Target, the ribonuclease VapC from Thiomonas arsenitoxydans: MVDSSAWLEYFADGPSAEHFAPIIEKPEALLVPTITLFEVFKRVAVQRDENDAIACVAVMQQGEVVPIDAARALQAAKLSLKHRLPTADSLIYATAQQAGAELWTQNADFEGLPGVRHFSKARI

Starting binder, a nanobody numbered sequentially along its chain: QVQLQESGGGLVQAGGSLRLSCAASGSVLGILMVGWYRQAPGKEREFVAGITILGATKYADSVKGRFTISRDNDTVYLQMNSLKPEDTAVYYCAASRHVRRRRAESYAYWGQGTQVTVSS

Co-folded model of the target and the binder:
Amino acid sequence: MVDSSAWLEYFADGPSAEHFAPIIEKPEALLVPTITLFEVFKRVAVQRDENDAIACVAVMQQGEVVPIDAARALQAAKLSLKHRLPTADSLIYATAQQAGAELWTQNADFEGLPGVRHFSKARI
Amino acid sequence: QVQLQESGGGLVQAGGSLRLSCAASGSVLGILMVGWYRQAPGKEREFVAGITILGATKYADSVKGRFTISRDNDTVYLQMNSLKPEDTAVYYCAASRHVRRRRAESYAYWGQGTQVTVSS
């Protein structure tokens, strides 16, 4: 799995895009929590336009889209309290943990958590 | 299946300007990067400029400050200013469903090319 920070870095061809390219470019093996669709769509629609946002999330949906059910929501709330994670981050982390998937991210909120592969943002 | 059509090439005096266009058609959803490449006689094809779906741009050092890449819907433009004789080449539009071409199996769609000739 990747979080929205990794998706946005990849789409922008940012300094760290090469770290996320290997997992993103194999979409058939990629889990995509619905909250990451929300975050990417909103960010791109504000920074660019809705047409570009639609194109980005269409690429993301080539992966396996994972909805948030009650069990994931409750586990996310527990992880949010335990690790002081924001709501969206806790939902992503709960999804990764329930699927037994490694989470690849450049978001510092996940740094040091079990099952996370964190990449520091490169200086521009 | 993506079709790319270049236009806007031609003959121009040194110091002049040209604007190249690349129109994409077919299955264009999911194209994440479009770029311009050029090939001079006896040389290998080289990168000139690229633009991502999010509008981020990259330029070869040899054209930075003189060329500008931009995108409007399914059309990508290359504005070429302060042209020099060494800019003479066939210019190719290319498109990719990947932002970085790290695997041999990644597709790059190519146009037929447009000739740019800069006379001294």
């Amino acid at each position: 799995m990747v979080d929205s920070s990794a998706w946005l870095e990849y789409f922008a061809d940012g300094p760290s895009a090469e770290h996320f390219a290997p997992i993103i470019e194999k979409p058939e093996a990629l889990l995509v929590p619905t909250i990451t669709l929300f975050e990417v769509f909103k960010r791109v629609a504000v920074q660019r336009d809705e047409n570009d946002a639609i194109a980005c999330v269409a690429v993301m949906q080539q992966g396996e889209v994972v909805p948030i059910d009650a069990a994931r929501a409750l586990q996310a709330a527990k992880l949010s309290l335990k690790h002081r994670l924001p709501t969206a981050d806790s939902l992503i982390y709960a999804t990764a943990q329930q699927a037994g998937a490694e989470l690849w991210t450049q978001n510092a909120d996940f740094e040091g958590l079990p099952g996370v592969r964190h990449f520091s943002k490169a200086r521009i | 299946q993506v079709q790319l059509q270049e236009s806007g090439g031609g003959l121009v005096q040194a110091g002049g300007s040209l604007r190249l266009s690349c129109a994409a058609s077919g299955s264009v959803l999911g194209i994440l990067m479009v770029g311009w490449y050029r090939q001079a006689p006896g040389k290998e094809r080289e990168f000139v400029a690229g633009i991502t779906i999010l509008g981020a741009t990259k330029y070869a050092d040899s054209v930075k400050g003189r060329f500008t890449i931009s995108r409007d819907n399914d059309t990508v433009y290359l504005q070429m200013n302060s042209l020099k004789p060494e800019d003479t080449a066939v210019y190719y539009c290319a498109a990719s469903r990947h932002v970085r071409r790290r695997r041999a199996e990644s597709y790059a769609y190519w146009g037929q090319g447009t000739q740019v000739t800069v006379s001294s």

All structures here were modeled, so read every effect on binding as a prediction rather than a measurement.

## Variant 1: G30D

The first mutation changed G to D at position 30, in the binder's CDR1 loop. The predicted interaction lost strength against the starting design. The glycine had only grazed target V59, and with aspartate the binder could not be placed reliably on the target. A charge beside a hydrophobic helix residue may have been costly, or the loop may have needed glycine's flexibility. G30 was kept.

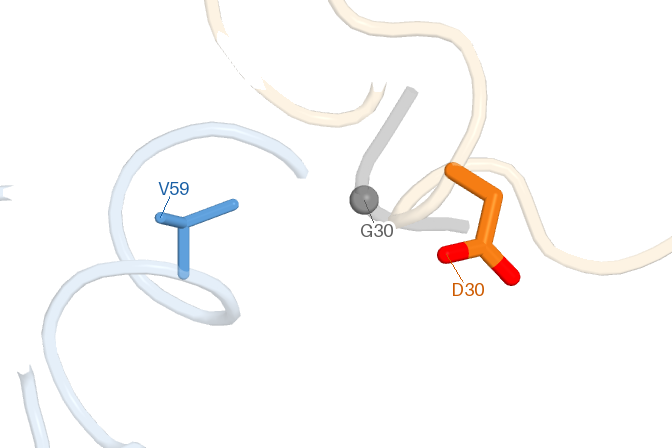
G to D at binder position 30, overlaid on the earlier pose near target V59, with the old residue in gray, the new one in orange and the target in blue. Here and below, any dashes link polar atoms that lie close in one sampled model; a bond that most other predictions lack is treated as absent in the text.

## Variant 2: G30V and K58N

This variant combined G to V at position 30 with K to N at position 58, in CDR2. Compared with the starting design, modeled binding was weaker. Binder K58 had formed a salt bridge with D13, in a target loop, which neutral asparagine could not reproduce. That was a plausible cost, but the variant had no dependable pose, and valine's share of the effect could not be separated out. Both mutations were dropped.

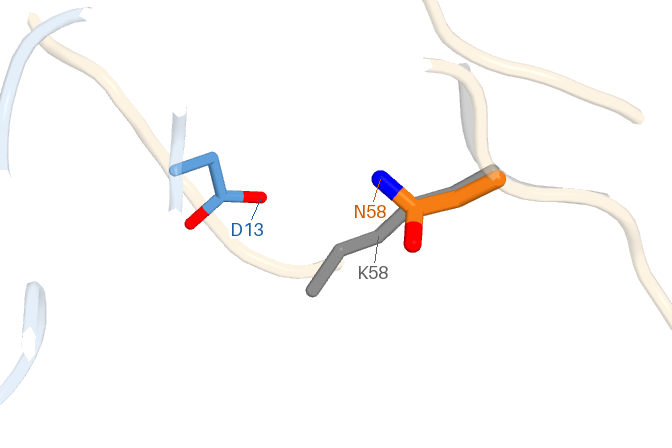
K to N at binder position 58, beside target D13.

## Variant 3: L54Y and G55A

Two CDR2 neighbors changed together, L to Y at position 54 and G to A at position 55. The prediction suggested that they made the binder less potent at binding than the starting design. Binder L54 had nestled against target F11, A12 and V44, while G55 lay at the edge of target R48. No trustworthy pose emerged for the variant. Tyrosine may have been too large or polar for that hydrophobic patch, or alanine may have strained the loop. The starting design stayed in place.

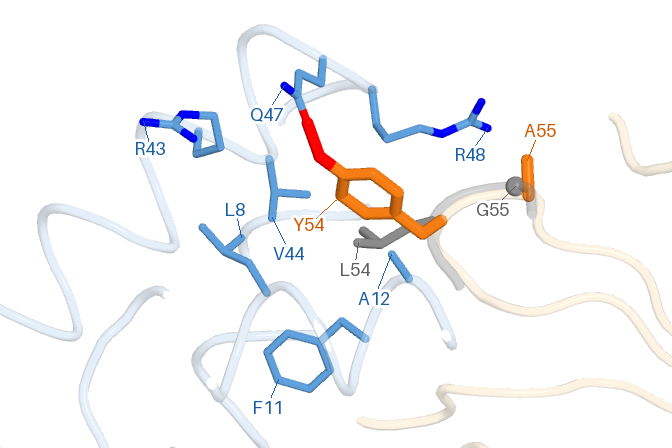
L to Y at binder position 54 and G to A at position 55, among target L8, F11, A12, R43, V44, Q47 and R48.

## Variant 4: R101L

In CDR3, the mutation was R to L at position 101. Under this change, the computed interface became stronger than that of the starting design. The arginine had made no lasting contact, whereas the leucine rested against target D13 and hydrogen-bonded to it through its own backbone. Nearby, binder V99 gained contact with target F11.

A leucine side chain cannot form hydrogen bonds, so it probably helped by letting the loop settle with its backbone in reach of the target. This variant became the best design so far.

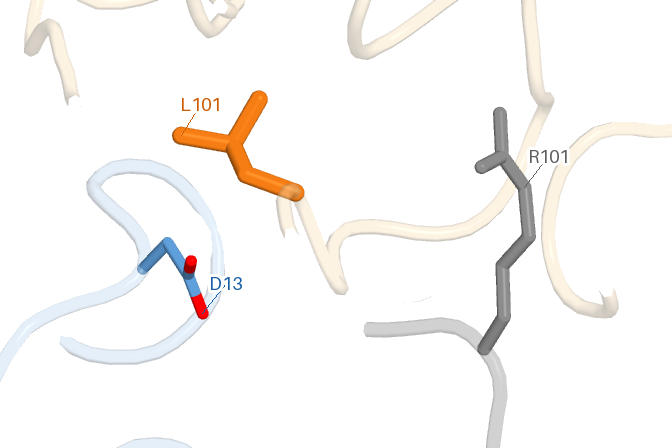
R to L at binder position 101 near target D13, with the old binder overlaid on the new pose.

## Variant 5: K58D and L101I

Next came K to D at position 58 with L to I at position 101. The binder lost predicted affinity relative to the best design so far. Both original residues had engaged target D13, K58 through a salt bridge and a hydrogen bond to the target backbone, and L101 through packing and its own backbone hydrogen bond. The variant's placement was too uncertain to show new contacts. Aspartate would be expected to repel D13, although isoleucine, which branches close to the backbone, could also have disturbed CDR3. Neither was kept.

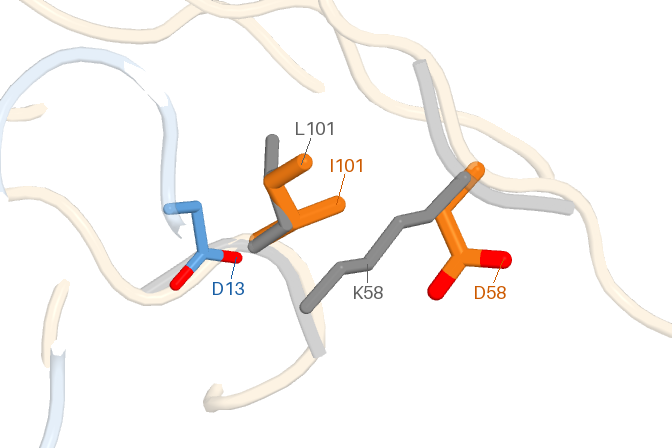
K to D at binder position 58 and L to I at position 101, around target D13.

## Variant 6: G30P

This variant changed G to P at position 30. The modeled interaction kept about the strength of the best design so far. Where glycine had only brushed target V59, the proline ring lay against both A55 and V59. However, binder L29 lost its own contact with target A55, so the gain and the loss may have canceled. Glycine remained.

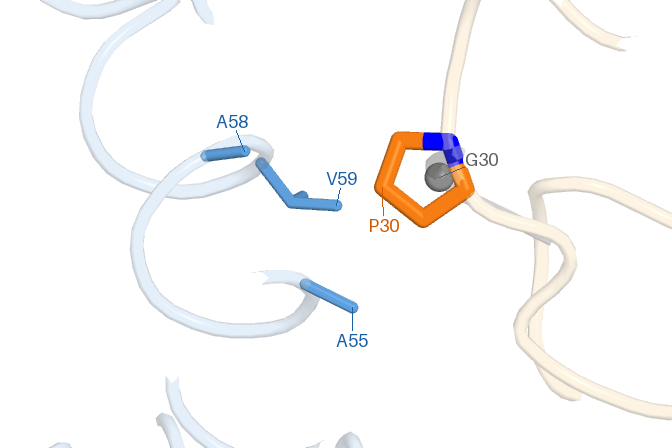
G to P at binder position 30, with target A55, A58 and V59.

## Variant 7: L101F

The next mutation was L to F at position 101. Against the best design so far, predicted binding came out weaker. Phenylalanine still leaned on target D13, but the backbone hydrogen bond disappeared, as did the contact between binder V99 and target F11. Both had arrived with leucine, which suggested that hydrophobicity alone was not enough and that the bulkier ring shifted the loop. L101 was retained.

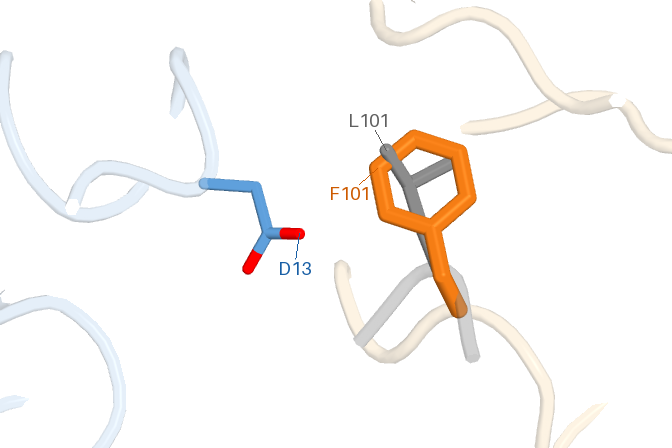
L to F at binder position 101, next to target D13.

## Variant 8: H98L and V99S

Two CDR3 mutations were paired, H to L at position 98 and V to S at position 99. Together they were predicted to render the binder more potent at binding than the best design so far. Leucine lay against target E25, as histidine had. Serine preserved valine's backbone hydrogen bond and packing with target Y10. It gave up packing against target F11 and D13 but added hydrogen bonds to the backbone of Y10 and F11.

A small hydroxyl side chain suits exposed backbone, making serine an appealing explanation, though neither mutation was tested alone. Both were carried forward alongside L101.

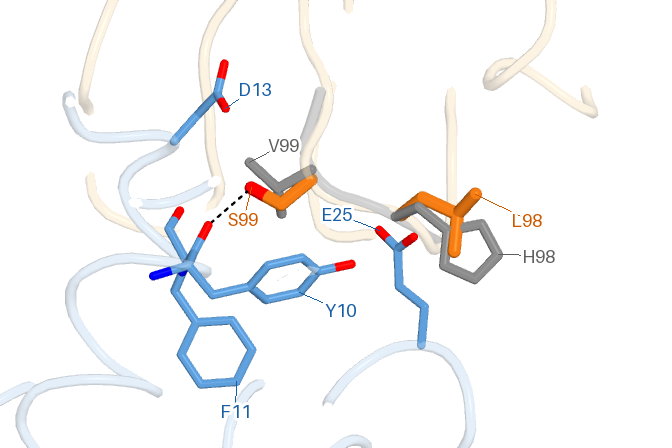
H to L at binder position 98 and V to S at position 99, with target Y10, F11, D13 and E25.

## Variant 9: R103K

Farther along CDR3 came R to K at position 103. The computed interface became neither clearly stronger nor clearly weaker than in the best design so far. Arginine had formed a salt bridge with target E18, while lysine, despite its matching charge, found no stable partner. The bridge apparently contributed little, as is common when water competes for surface charges. The mutation was not adopted.

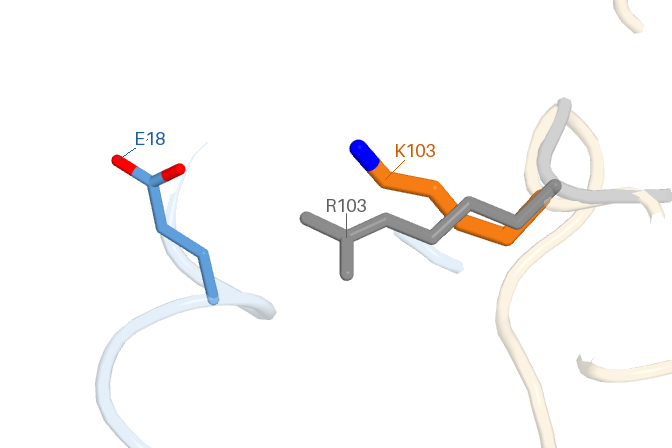
R to K at binder position 103, with target E18.

## Variant 10: T52S

In CDR2, the mutation was T to S at position 52. This variant lost modeled affinity against the best design so far. Like threonine, serine hydrogen-bonded to the backbone of target F11 and touched A12. The difference appeared in CDR3, where binder S99 lost its hydrogen bond to the F11 backbone. Threonine's extra methyl group may have helped hold both loops in position around this part of the target. T52 stayed.

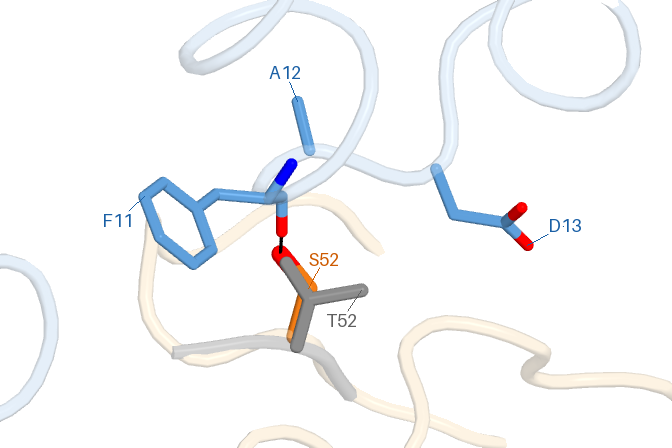
T to S at binder position 52, with target F11, A12 and D13.

## Variant 11: G30P and T52S

This variant joined G to P at position 30 with T to S at position 52. The predicted interaction lost a great deal of strength against the best design so far. Serine again preserved threonine's contacts, and proline pressed against target A55 and V59, which glycine had only skimmed. Binder M33 also gained contact with target D13. However, binder L29 came away from both A55 and A58 on the target helix, a loss that may have compounded the cost of serine. The pair was discarded.

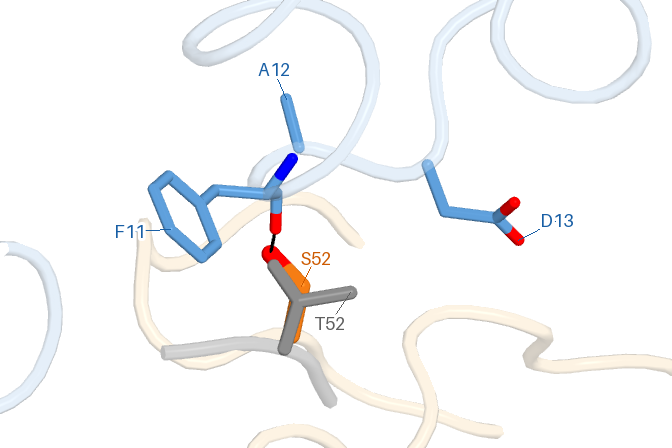
T to S at binder position 52 in the double variant, near target F11, A12 and D13.

## Variant 12: L32V and G55R

The mutations here were L to V at position 32, in CDR1, and G to R at position 55, in CDR2. Next to the best design so far, computed binding was far weaker. Binder L32 had spanned target F11 and V59, and G55 had sat just within reach of target R48. The variant gave no reliable pose, so the cause remained uncertain. Valine may have been too short to cover the hydrophobic surface, and arginine may have brought bulk and like charge too close to R48. Neither mutation was retained.

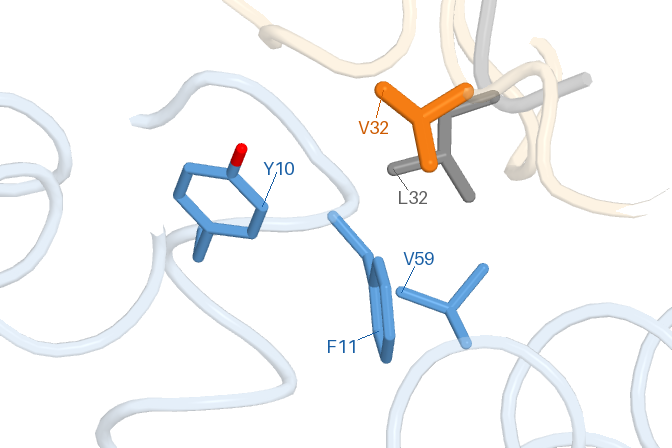
L to V at binder position 32, with target Y10, F11 and V59.

## Variant 13: G30P on the updated design

G to P at position 30 was tried alone again, now in the binder carrying L98 and S99. This time it was predicted to leave the binder less potent at binding than the best design so far. Proline lay against target V59 but not A55, and binder L29 lost both target A55 and A58. The trade that had looked even in variant 6 now seemed unfavorable, a reminder that a mutation's effect can depend on residues in another loop. G30 was kept.

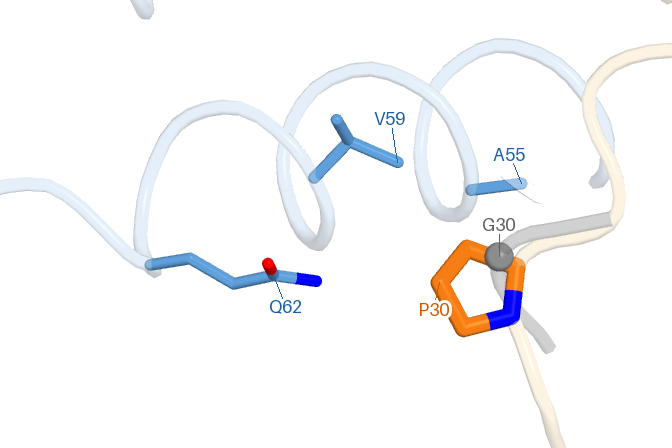
G to P at binder position 30, with target A55, V59 and Q62.

## Variant 14: R103K and A104E

This variant paired R to K at position 103 with A to E at position 104. With both changes, the modeled interface became stronger than in the best design so far. The salt bridge to target E18 was lost, and position 104 made no persistent target contact before or after, so the contacts did not explain the gain. Lysine alone had been about neutral in the same design, which pointed to the glutamate, either by itself or together with K103. Both mutations were carried forward.

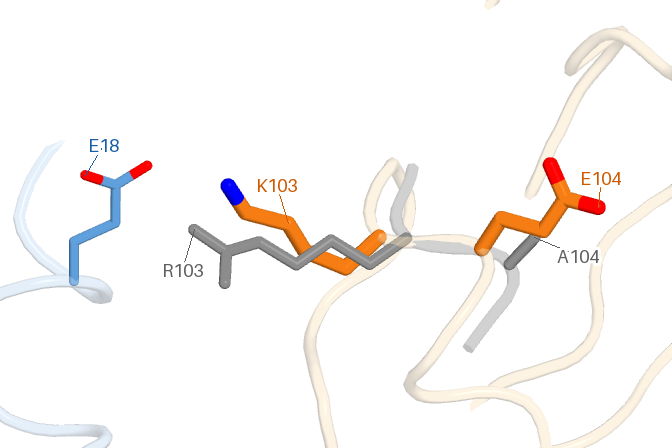
R to K at binder position 103 and A to E at position 104, with target E18.

## Variant 15: S106A

Also in CDR3 came S to A at position 106. The binder gained predicted affinity over the best design so far. Neither residue held a steady contact with the target, so any benefit was presumably indirect, perhaps through the loop's preferred shape. The mutation was kept.

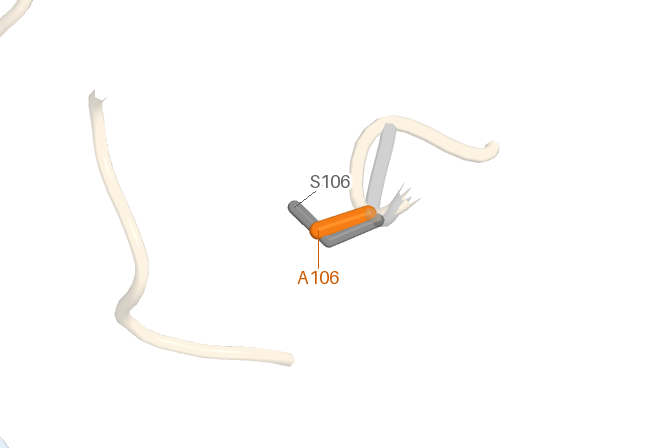
S to A at binder position 106, with no target residue near enough to be drawn.

## What the predictions favor

Variant 15 was the best design overall: QVQLQESGGGLVQAGGSLRLSCAASGSVLGILMVGWYRQAPGKEREFVAGITILGATKYADSVKGRFTISRDNDTVYLQMNSLKPEDTAVYYCAASRLSRLRKEEAYAYWGQGTQVTVSS

It had a confidently modeled interface and was predicted to bind far better than the starting design. All its mutations lay in CDR3: H to L at position 98, V to S at 99, R to L at 101, R to K at 103, A to E at 104 and S to A at 106.

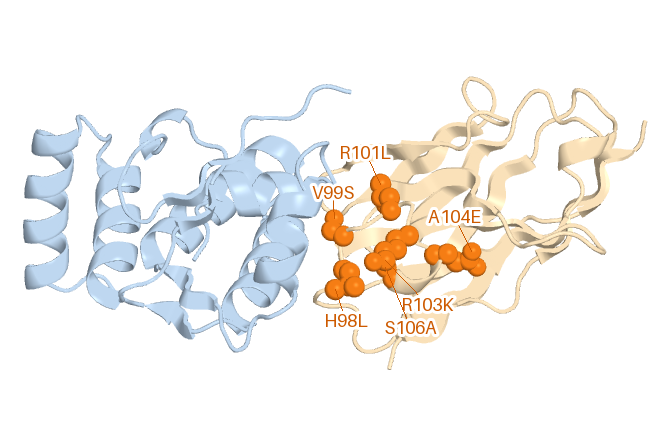
The whole final complex, with the target in pale blue, the binder in pale orange and the side chains that differ from the start as orange spheres.

The predictions favored aliphatic side chains over the target's hydrophobic helical surface. In the final model, binder L32, I53 and L54 surrounded target F11 and reached V59, C56 and V44, respectively, while binder L29 covered target I54, A55 and A58.

Along target residues Y10 to D13, they favored hydrogen bonds involving the backbone, supplied by threonine at binder position 52, serine at 99 and the main chain of a leucine at 101. Complementary charges completed the interface, pairing binder K58 with target D13, binder R100 with target E25, and framework R71 with target D52, despite the nearby target R48. CDR3 positions without steady target contacts were also worth varying.

The predictions argued against replacing binder G30, dislodging L29, trimming T52 to serine or placing phenylalanine at 101. Less certainly, because these mutations came in pairs, they also disfavored removing the positive charge at 58, shortening L32, and enlarging L54 or G55.